Design review of a nanobody against the FtsQ POTRA domain

The target was the POTRA domain of the cell division protein FtsQ from Chloroflexus aurantiacus. The site comprised the edge of a beta strand, the loop and short helix following it, and a nearby loop arginine.

Target sequence: FRVQTVEVVGAEFLSPERIVAAVPLRGLPIWLVDEEQAVAPLLTSPFVEEARLTLSLPDRARIVIVER

Starting nanobody (VHH, 125 residues): DVQLVESGGGLVQPGGSLRLSCAASGFTSSIHRMGWFRQAPGKEREFIGAINRGGDLRYYAVSEKGRFTISRDNSKNTLYLQMNSLRPEDTAVYYCAASLDSDLPGLRDGSFDYWGQGTLVTVSS

Structure prediction before any mutation:
């Protein structure tokens, strides 16, 4: 099972394409992804309050953002 | 020439489901992003969700809480919104929108260049 679809929830002012670029998930085996470490780059932004990653079989990743 | 046409709106009972369609035509450039907005009477237009050209990136407002699923069929140039567990608060005119610009700052209505005329969804007993 590899990540093929990425969903971004809660990005209103930030570009969701740039969020996905900062968390490059496509093509990775789902079992190799560390949810907390994968979103750590997002938390360095002053515009991101919270970021979470959830993985769903067979091929979906969901990134939830809380913007400041 | 350039046209977005929504369909699939109608009257539905609370708890019901609807699938909205948006047919795109007349575009000479690639559509970078398509999305859905809605506007209830007396309220500002509200973002629901959007999808990129490839269909592999999907974006949702927090307020939808997983009840809506956006998809597209590139062979038909058609955008879809599957709405489940509908509530009276979902009553609104639903608009399809498109952006040709690859430099997108966010998912606000100002980030979309083209708009459909809307389809009415009424959720009532």
């Amino acid at each position: 099972f590899r990540v093929q679809t990425v969903e971004v929830v809660g990005a209103e002012f930030l570009s969701p394409e740039r969020i996905v670029a900062a968390v490059p998930l496509r093509g990775l085996p789902i079992w190799l992804v560390d949810e907390e470490q994968a979103v750590a780059p997002l938390l360095t932004s002053p515009f991101v309050e919270e970021a979470r990653l959830t993985l769903s079989l067979p091929d979906r990743a969901r990134i939830v953002i809380v913007e400041r | 020439d350039v046209q977005l046409v929504e369909s699939g709106g109608g009257l539905v009972q609370p708890g019901g489901s609807l699938r909205l369609s948006c047919a795109a035509s007349g575009f000479t450039s690639s559509i970078h992003r398509m999305g859905w907005f809605r506007q209830a009477p007396g309220k500002e237009r509200e973002f629901i969700g959007a999808i990129n050209r490839g269909g592999d990136l999907r974006y949702y407002a927090v307020s939808e809480k997983g009840r809506f699923t956006i998809s597209r069929d590139n062979s038909k140039n058609t955008l879809y919104l599957q709405m489940n567990s509908l509530r009276p608060e979902d009553t609104a005119v639903y608009y399809c929108a498109a952006s040709l610009d690859s430099d997108l700052p966010g998912l606000r209505d100002g980030s979309f260049d083209y708009w459909g005329q809307g389809t009415l969804v009424t959720v009532s007993s």

All structures and outcomes described here were computed predictions, and none was checked by experiment. Numbering is sequential along each chain and follows no antibody scheme. Each variant made one replacement in the working design, meaning the best design up to that point.

Variant 1. R58I changed a CDR2 arginine that lay against target T5 and formed backbone hydrogen bonds with target V6 and V8. With this replacement, predicted affinity stayed about the same, and R58 was kept. Isoleucine made the same contacts, while binder L57 and V62 gained packing on target E17 and G10, respectively. The pairing ran through the backbone, which probably made the positive charge dispensable.

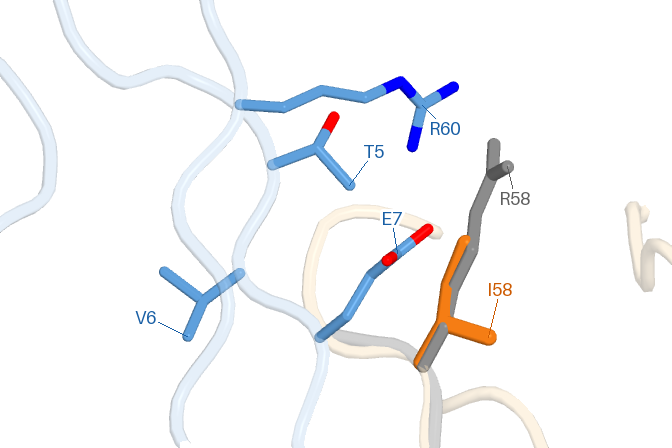
R58I is shown with the old side chain in gray, the new one in orange, and target T5, V6, E7 and R60 in blue. The close-ups each come from a single predicted structure, whose polar contacts are dashed; the text follows the consensus of the predictions, so the two can differ.

Variant 2. P105W replaced a CDR3 proline whose backbone was hydrogen bonded to that of target S15. Set against the working design, the variant was inferior in modelled binding and was dropped. It could not be placed reliably on the target. Proline may have held the loop in shape for that bond, or tryptophan may have been too bulky.

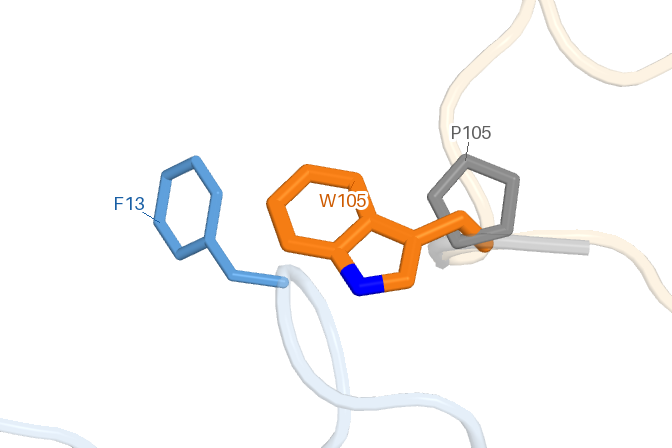
P105W is shown beside target F13.

Variant 3. L107R put a charge at a CDR3 position where leucine rested on target P16 and shared a backbone hydrogen bond with target E12. Predicted binding was on par with that of the working design, so L107 stayed. Arginine lay against target A11 and E12 instead, and binder L57 gained contact with target P16 and E17. Hydrogen bonds from binder Y60 to target G10 and from binder L104 to target S15 were lost, so gains and losses may have cancelled.

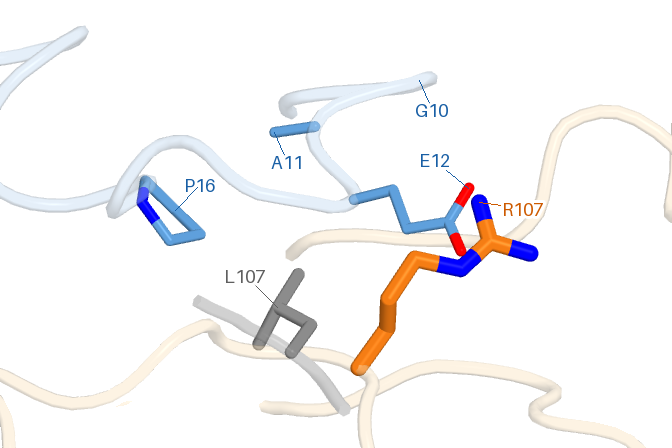
L107R is shown with target G10, A11, E12 and P16.

Variant 4. R33V replaced the CDR1 arginine that formed a salt bridge with E17 on the target helix. When it was applied, binding was expected to weaken, and the working design stood. The modelling gave no dependable bound arrangement. A short, nonpolar valine probably left the target carboxylate without a partner at this position.

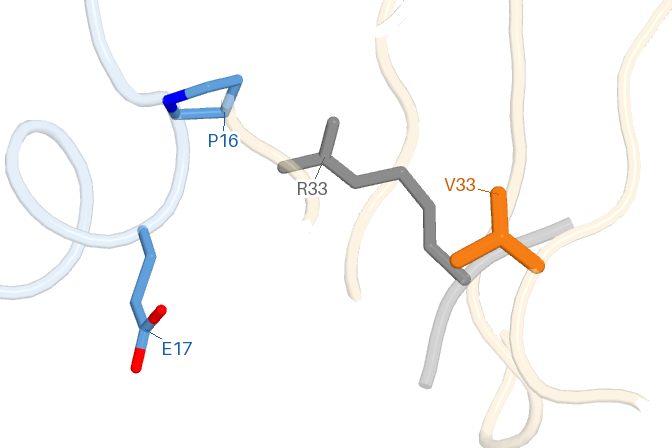
R33V is shown near target P16 and E17.

Variant 5. G106T added a side chain in CDR3, where glycine had only grazed target E12, F13 and L14. It appeared to improve binding in the model and entered the working design. Threonine packed against target F13, plausibly filling space that glycine had left empty while making the loop less flexible. Binder D103 also came close to target E17, a potentially repulsive pairing of acids.

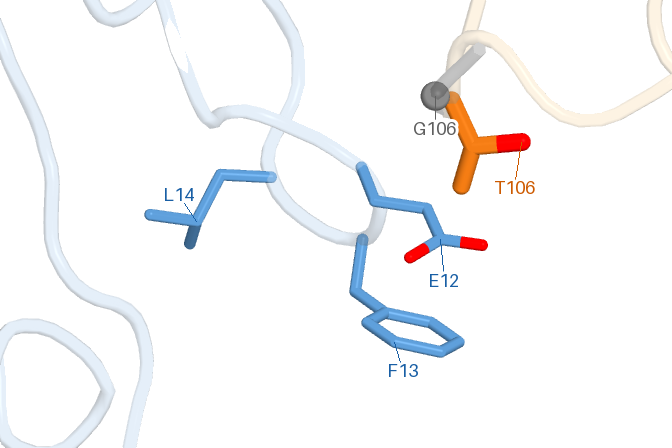
G106T is shown with target E12, F13 and L14.

Variant 6. T106F exchanged the new threonine, which touched target F13, for an aromatic residue. With this replacement, affinity was predicted to decrease, and T106 remained. No trustworthy pose emerged to show whether the rings could stack. The space beside the target loop may have been too small for phenylalanine.

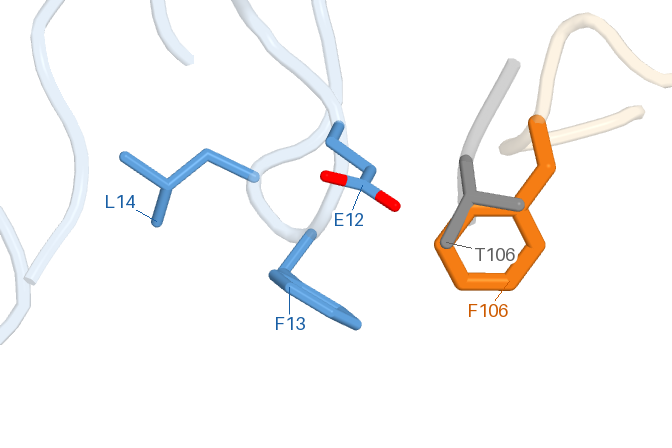
T106F is shown beside target E12, F13 and L14.

Variant 7. R58T shortened the CDR2 residue whose backbone paired with target V6 and V8. Against the working design, its computed binding was far inferior, and it was discarded. Its placement on the target was uncertain. Because isoleucine had been tolerated earlier, neither lost charge nor branching near the backbone was a sufficient explanation. Threonine perhaps offered too little nonpolar surface to support the paired strands.

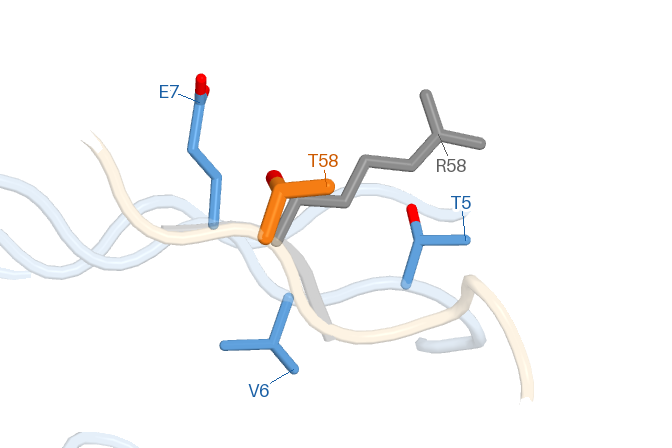
R58T is shown along target T5, V6 and E7.

Variant 8. Y59R replaced a CDR2 tyrosine that packed against V8 of the target strand and P16 of the target helix. Predicted binding was far worse than that of the working design, which kept Y59. No reliable complex was obtained. A flexible, charged side chain was probably a poor substitute for a broad ring on this nonpolar patch.

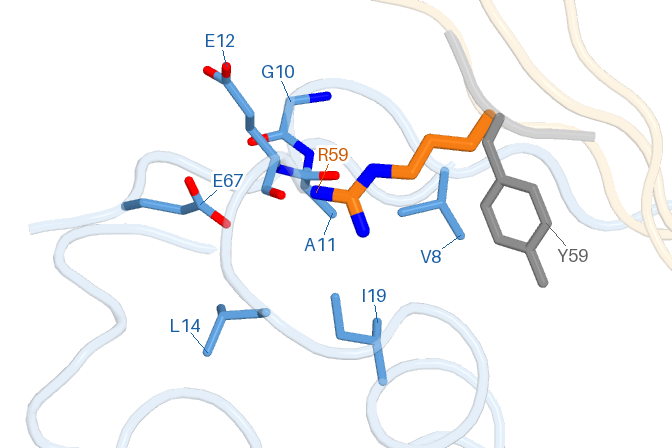
Y59R is laid onto the earlier design's pose, with target V8, G10, A11, E12, L14, I19 and E67.

Variant 9. T106K placed lysine where the CDR3 threonine met target F13. Once it was applied, the hold on the target was expected to weaken, so threonine was retained. The pose was too doubtful to show any salt bridge with nearby target E12. As with phenylalanine, the larger side chain may not have fitted.

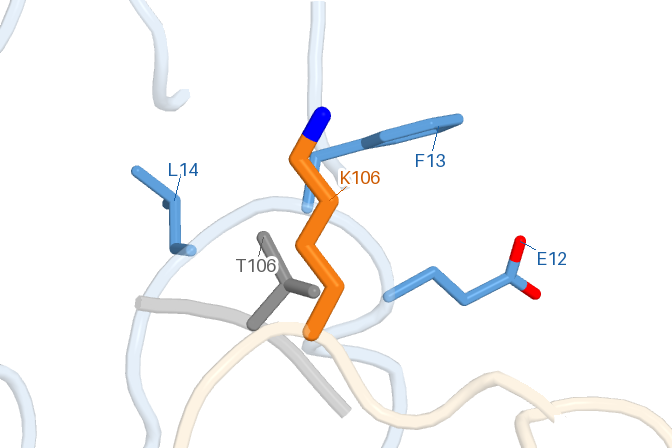
T106K is shown near target E12, F13 and L14.

Variant 10. L104N changed a CDR3 leucine that made a backbone hydrogen bond to target S15. It appeared to have little effect on computed binding and was not carried forward. Asparagine only brushed target E17, and binder T106 lost its packing on target F13, but binder D103 no longer sat close to target E17. Relief of that repulsion may have offset the lost contacts.

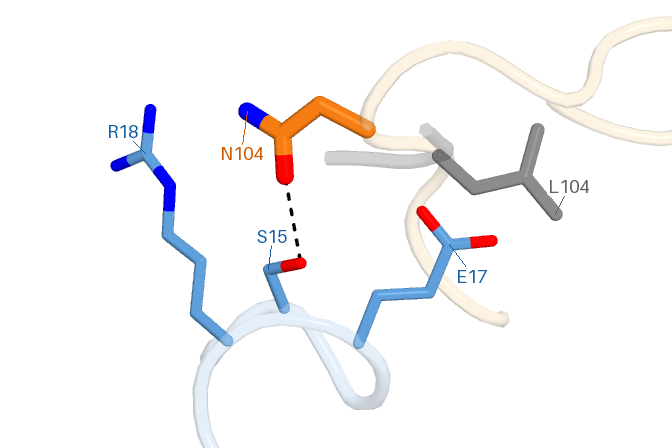
L104N is shown with target S15, E17 and R18.

Variant 11. T106V swapped the hydroxyl of the threonine lying against target F13 for a methyl group. With this replacement, predicted affinity fell sharply, and T106 stayed. The model settled on no convincing pose. Since valine and threonine are nearly the same shape, the result pointed to a role for the hydroxyl, perhaps in solvation or loop structure, although the contacts did not reveal one.

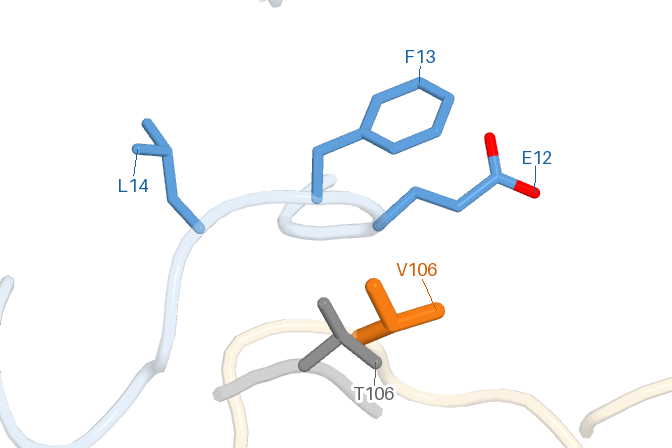
T106V is shown alongside target E12, F13 and L14.

Variant 12. R33Y substituted tyrosine for the CDR1 arginine in the salt bridge with target E17. Compared with the working design, the variant was superior in predicted binding and took its place. Tyrosine formed a hydrogen bond with the same glutamate. Taken with R33V, this suggested that the position needed enough reach to donate a hydrogen bond, and that positive charge was optional.

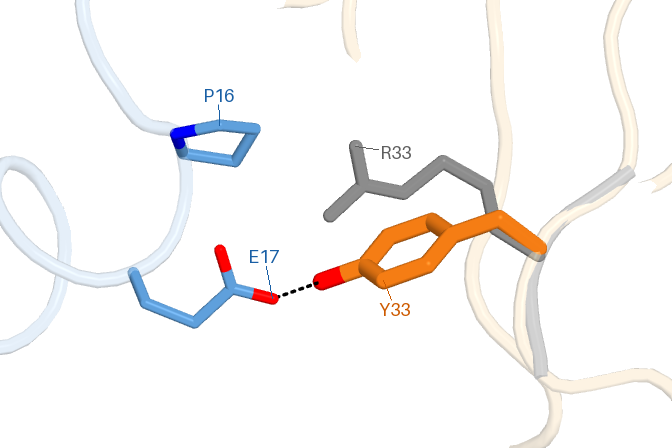
R33Y is shown with target P16 and E17.

Variant 13. D56Q neutralized a CDR2 aspartate that paired with the backbone of target V6 and met target R26 through packing and a salt bridge. Modelled binding was level with that of the working design, and D56 was kept. Glutamine preserved the backbone bond and the packing but lost the salt bridge. The charge pair therefore seemed to add little, possibly because water competed for it.

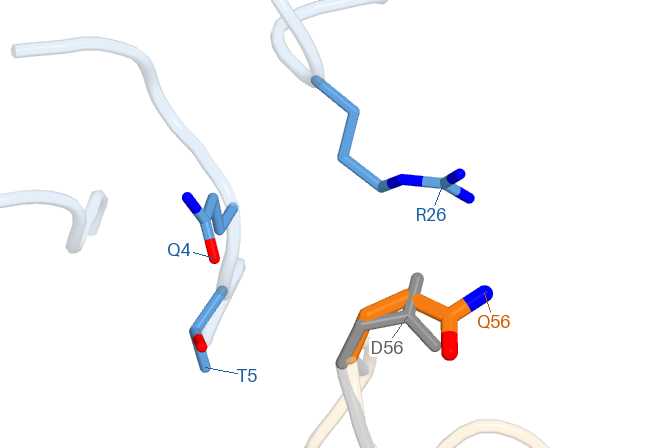
D56Q is shown near target Q4, T5 and R26.

Variant 14. L57I moved the branch point of a CDR2 side chain that rested on target V6 and V20. When it was applied, binding was predicted to strengthen, and I57 joined the working design. Isoleucine touched target V20 and R26, giving up V6, while binder Y33 gained packing on target P16. The new shape may have let the nanobody settle better against the helix.

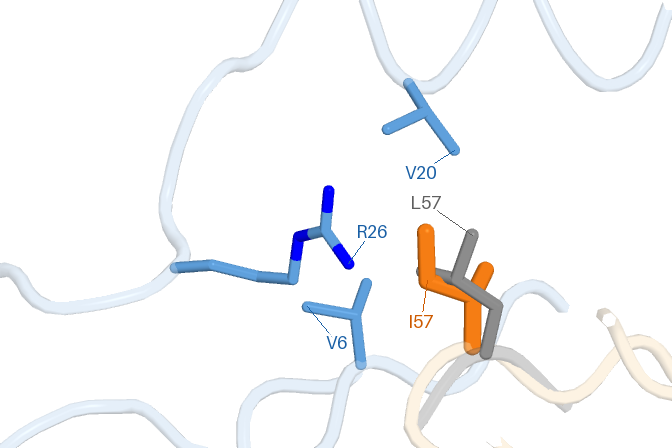
L57I is shown among target V6, V20 and R26.

Variant 15. L107F enlarged the CDR3 leucine that contacted target P16 and bonded to the backbone of target E12. It appeared to impair predicted binding and was set aside. Phenylalanine still reached P16, but the backbone bond disappeared, as did the packing and salt bridge that binder R108 had by then formed with target E12. The rigid ring probably displaced this stretch of CDR3.

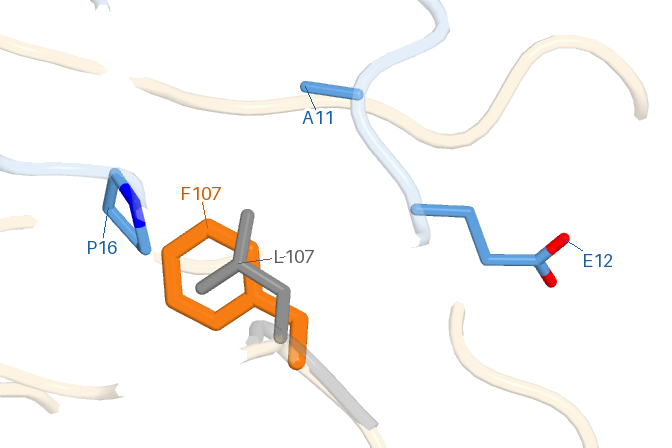
L107F is shown with target A11, E12 and P16.

Variant 16. S102E introduced an acid at a CDR3 serine that made only glancing contact with target E17. With this replacement, affinity was expected to stay put, and S102 remained. Glutamate also scarcely touched E17. At the rim of the interface, it could probably turn toward solvent and avoid the like charge.

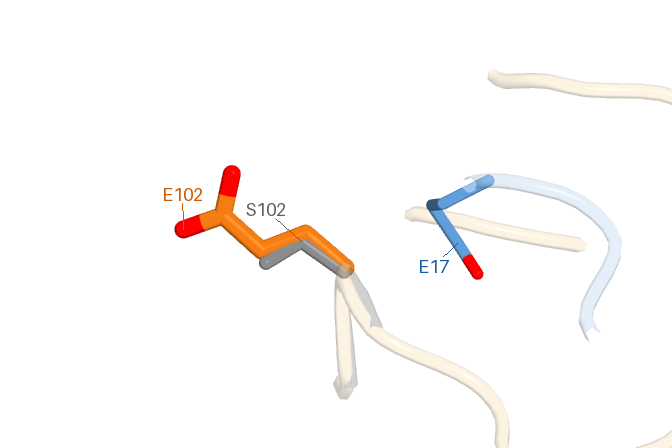
S102E is shown near target E17.

Variant 17. I57Y placed an aromatic ring where the CDR2 isoleucine met target V20 and R26. Set against the working design, the variant showed superior computed binding and was adopted. Tyrosine covered target V6, V20 and R26 together, and binder framework residues Y60 and V62 gained contact with target V9. The broader packing seemed to outweigh a lost hydrogen bond from binder Y59 to the backbone of target P16.

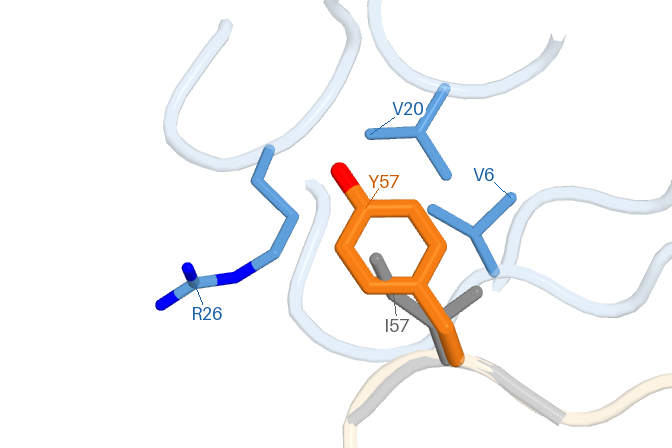
I57Y is shown with target V6, V20 and R26.

Variant 18. Y59V removed the CDR2 ring lying across target V8 and P16. Predicted binding was far worse than that of the working design, and tyrosine was retained. No bound position could be assigned with confidence. Together with Y59R, this suggested that neither hydrophobicity nor length alone sufficed, and that the ring was needed to span strand and helix.

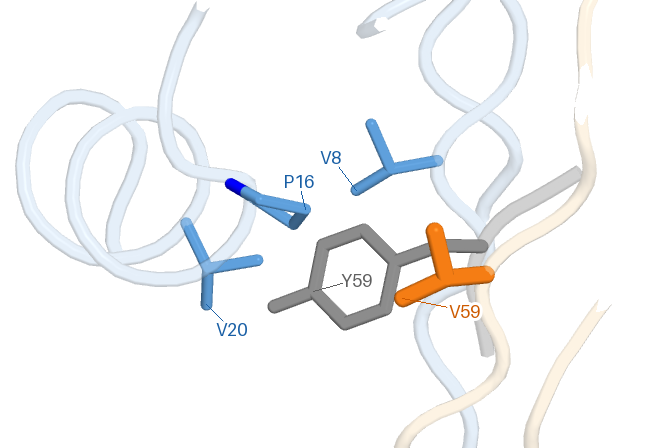
Y59V is shown beside target V8, P16 and V20.

The best design overall carried R33Y/L57Y/G106T relative to the start. Its predicted binding was far better than that of the starting nanobody, and its interface was modelled with confidence.

Final sequence: DVQLVESGGGLVQPGGSLRLSCAASGFTSSIHYMGWFRQAPGKEREFIGAINRGGDYRYYAVSEKGRFTISRDNSKNTLYLQMNSLRPEDTAVYYCAASLDSDLPTLRDGSFDYWGQGTLVTVSS

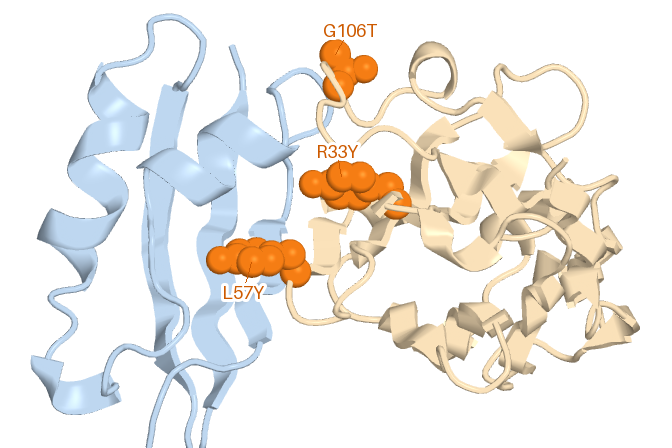
The final complex is shown with the target in pale blue, the binder in pale orange, and the side chains of R33Y/L57Y/G106T as orange spheres.

The predictions favored a binder that paired with the target strand, using the backbones of binder D56, R58 and Y60 against target V6, V8 and G10, while CDR3 followed the target loop from E12 to S15. On that foundation they favored tyrosine at binder position 57 to cover target V6, V20 and R26, at 59 to span target V8 and P16, and at 33 to hydrogen bond with target E17. In CDR3, a small, polar threonine at 106 suited target F13, and leucine at 107 suited target P16.

Binder positions 56, 102 and 104 tolerated the polar replacements tried, as 58 tolerated isoleucine and 107 arginine, all without predicted gain. The models argued most strongly against arginine or valine at binder position 59, threonine at 58 and valine at 106. They also disfavored valine at 33 and the added bulk of P105W, T106F, T106K and L107F, where CDR3 ran close to the target loop.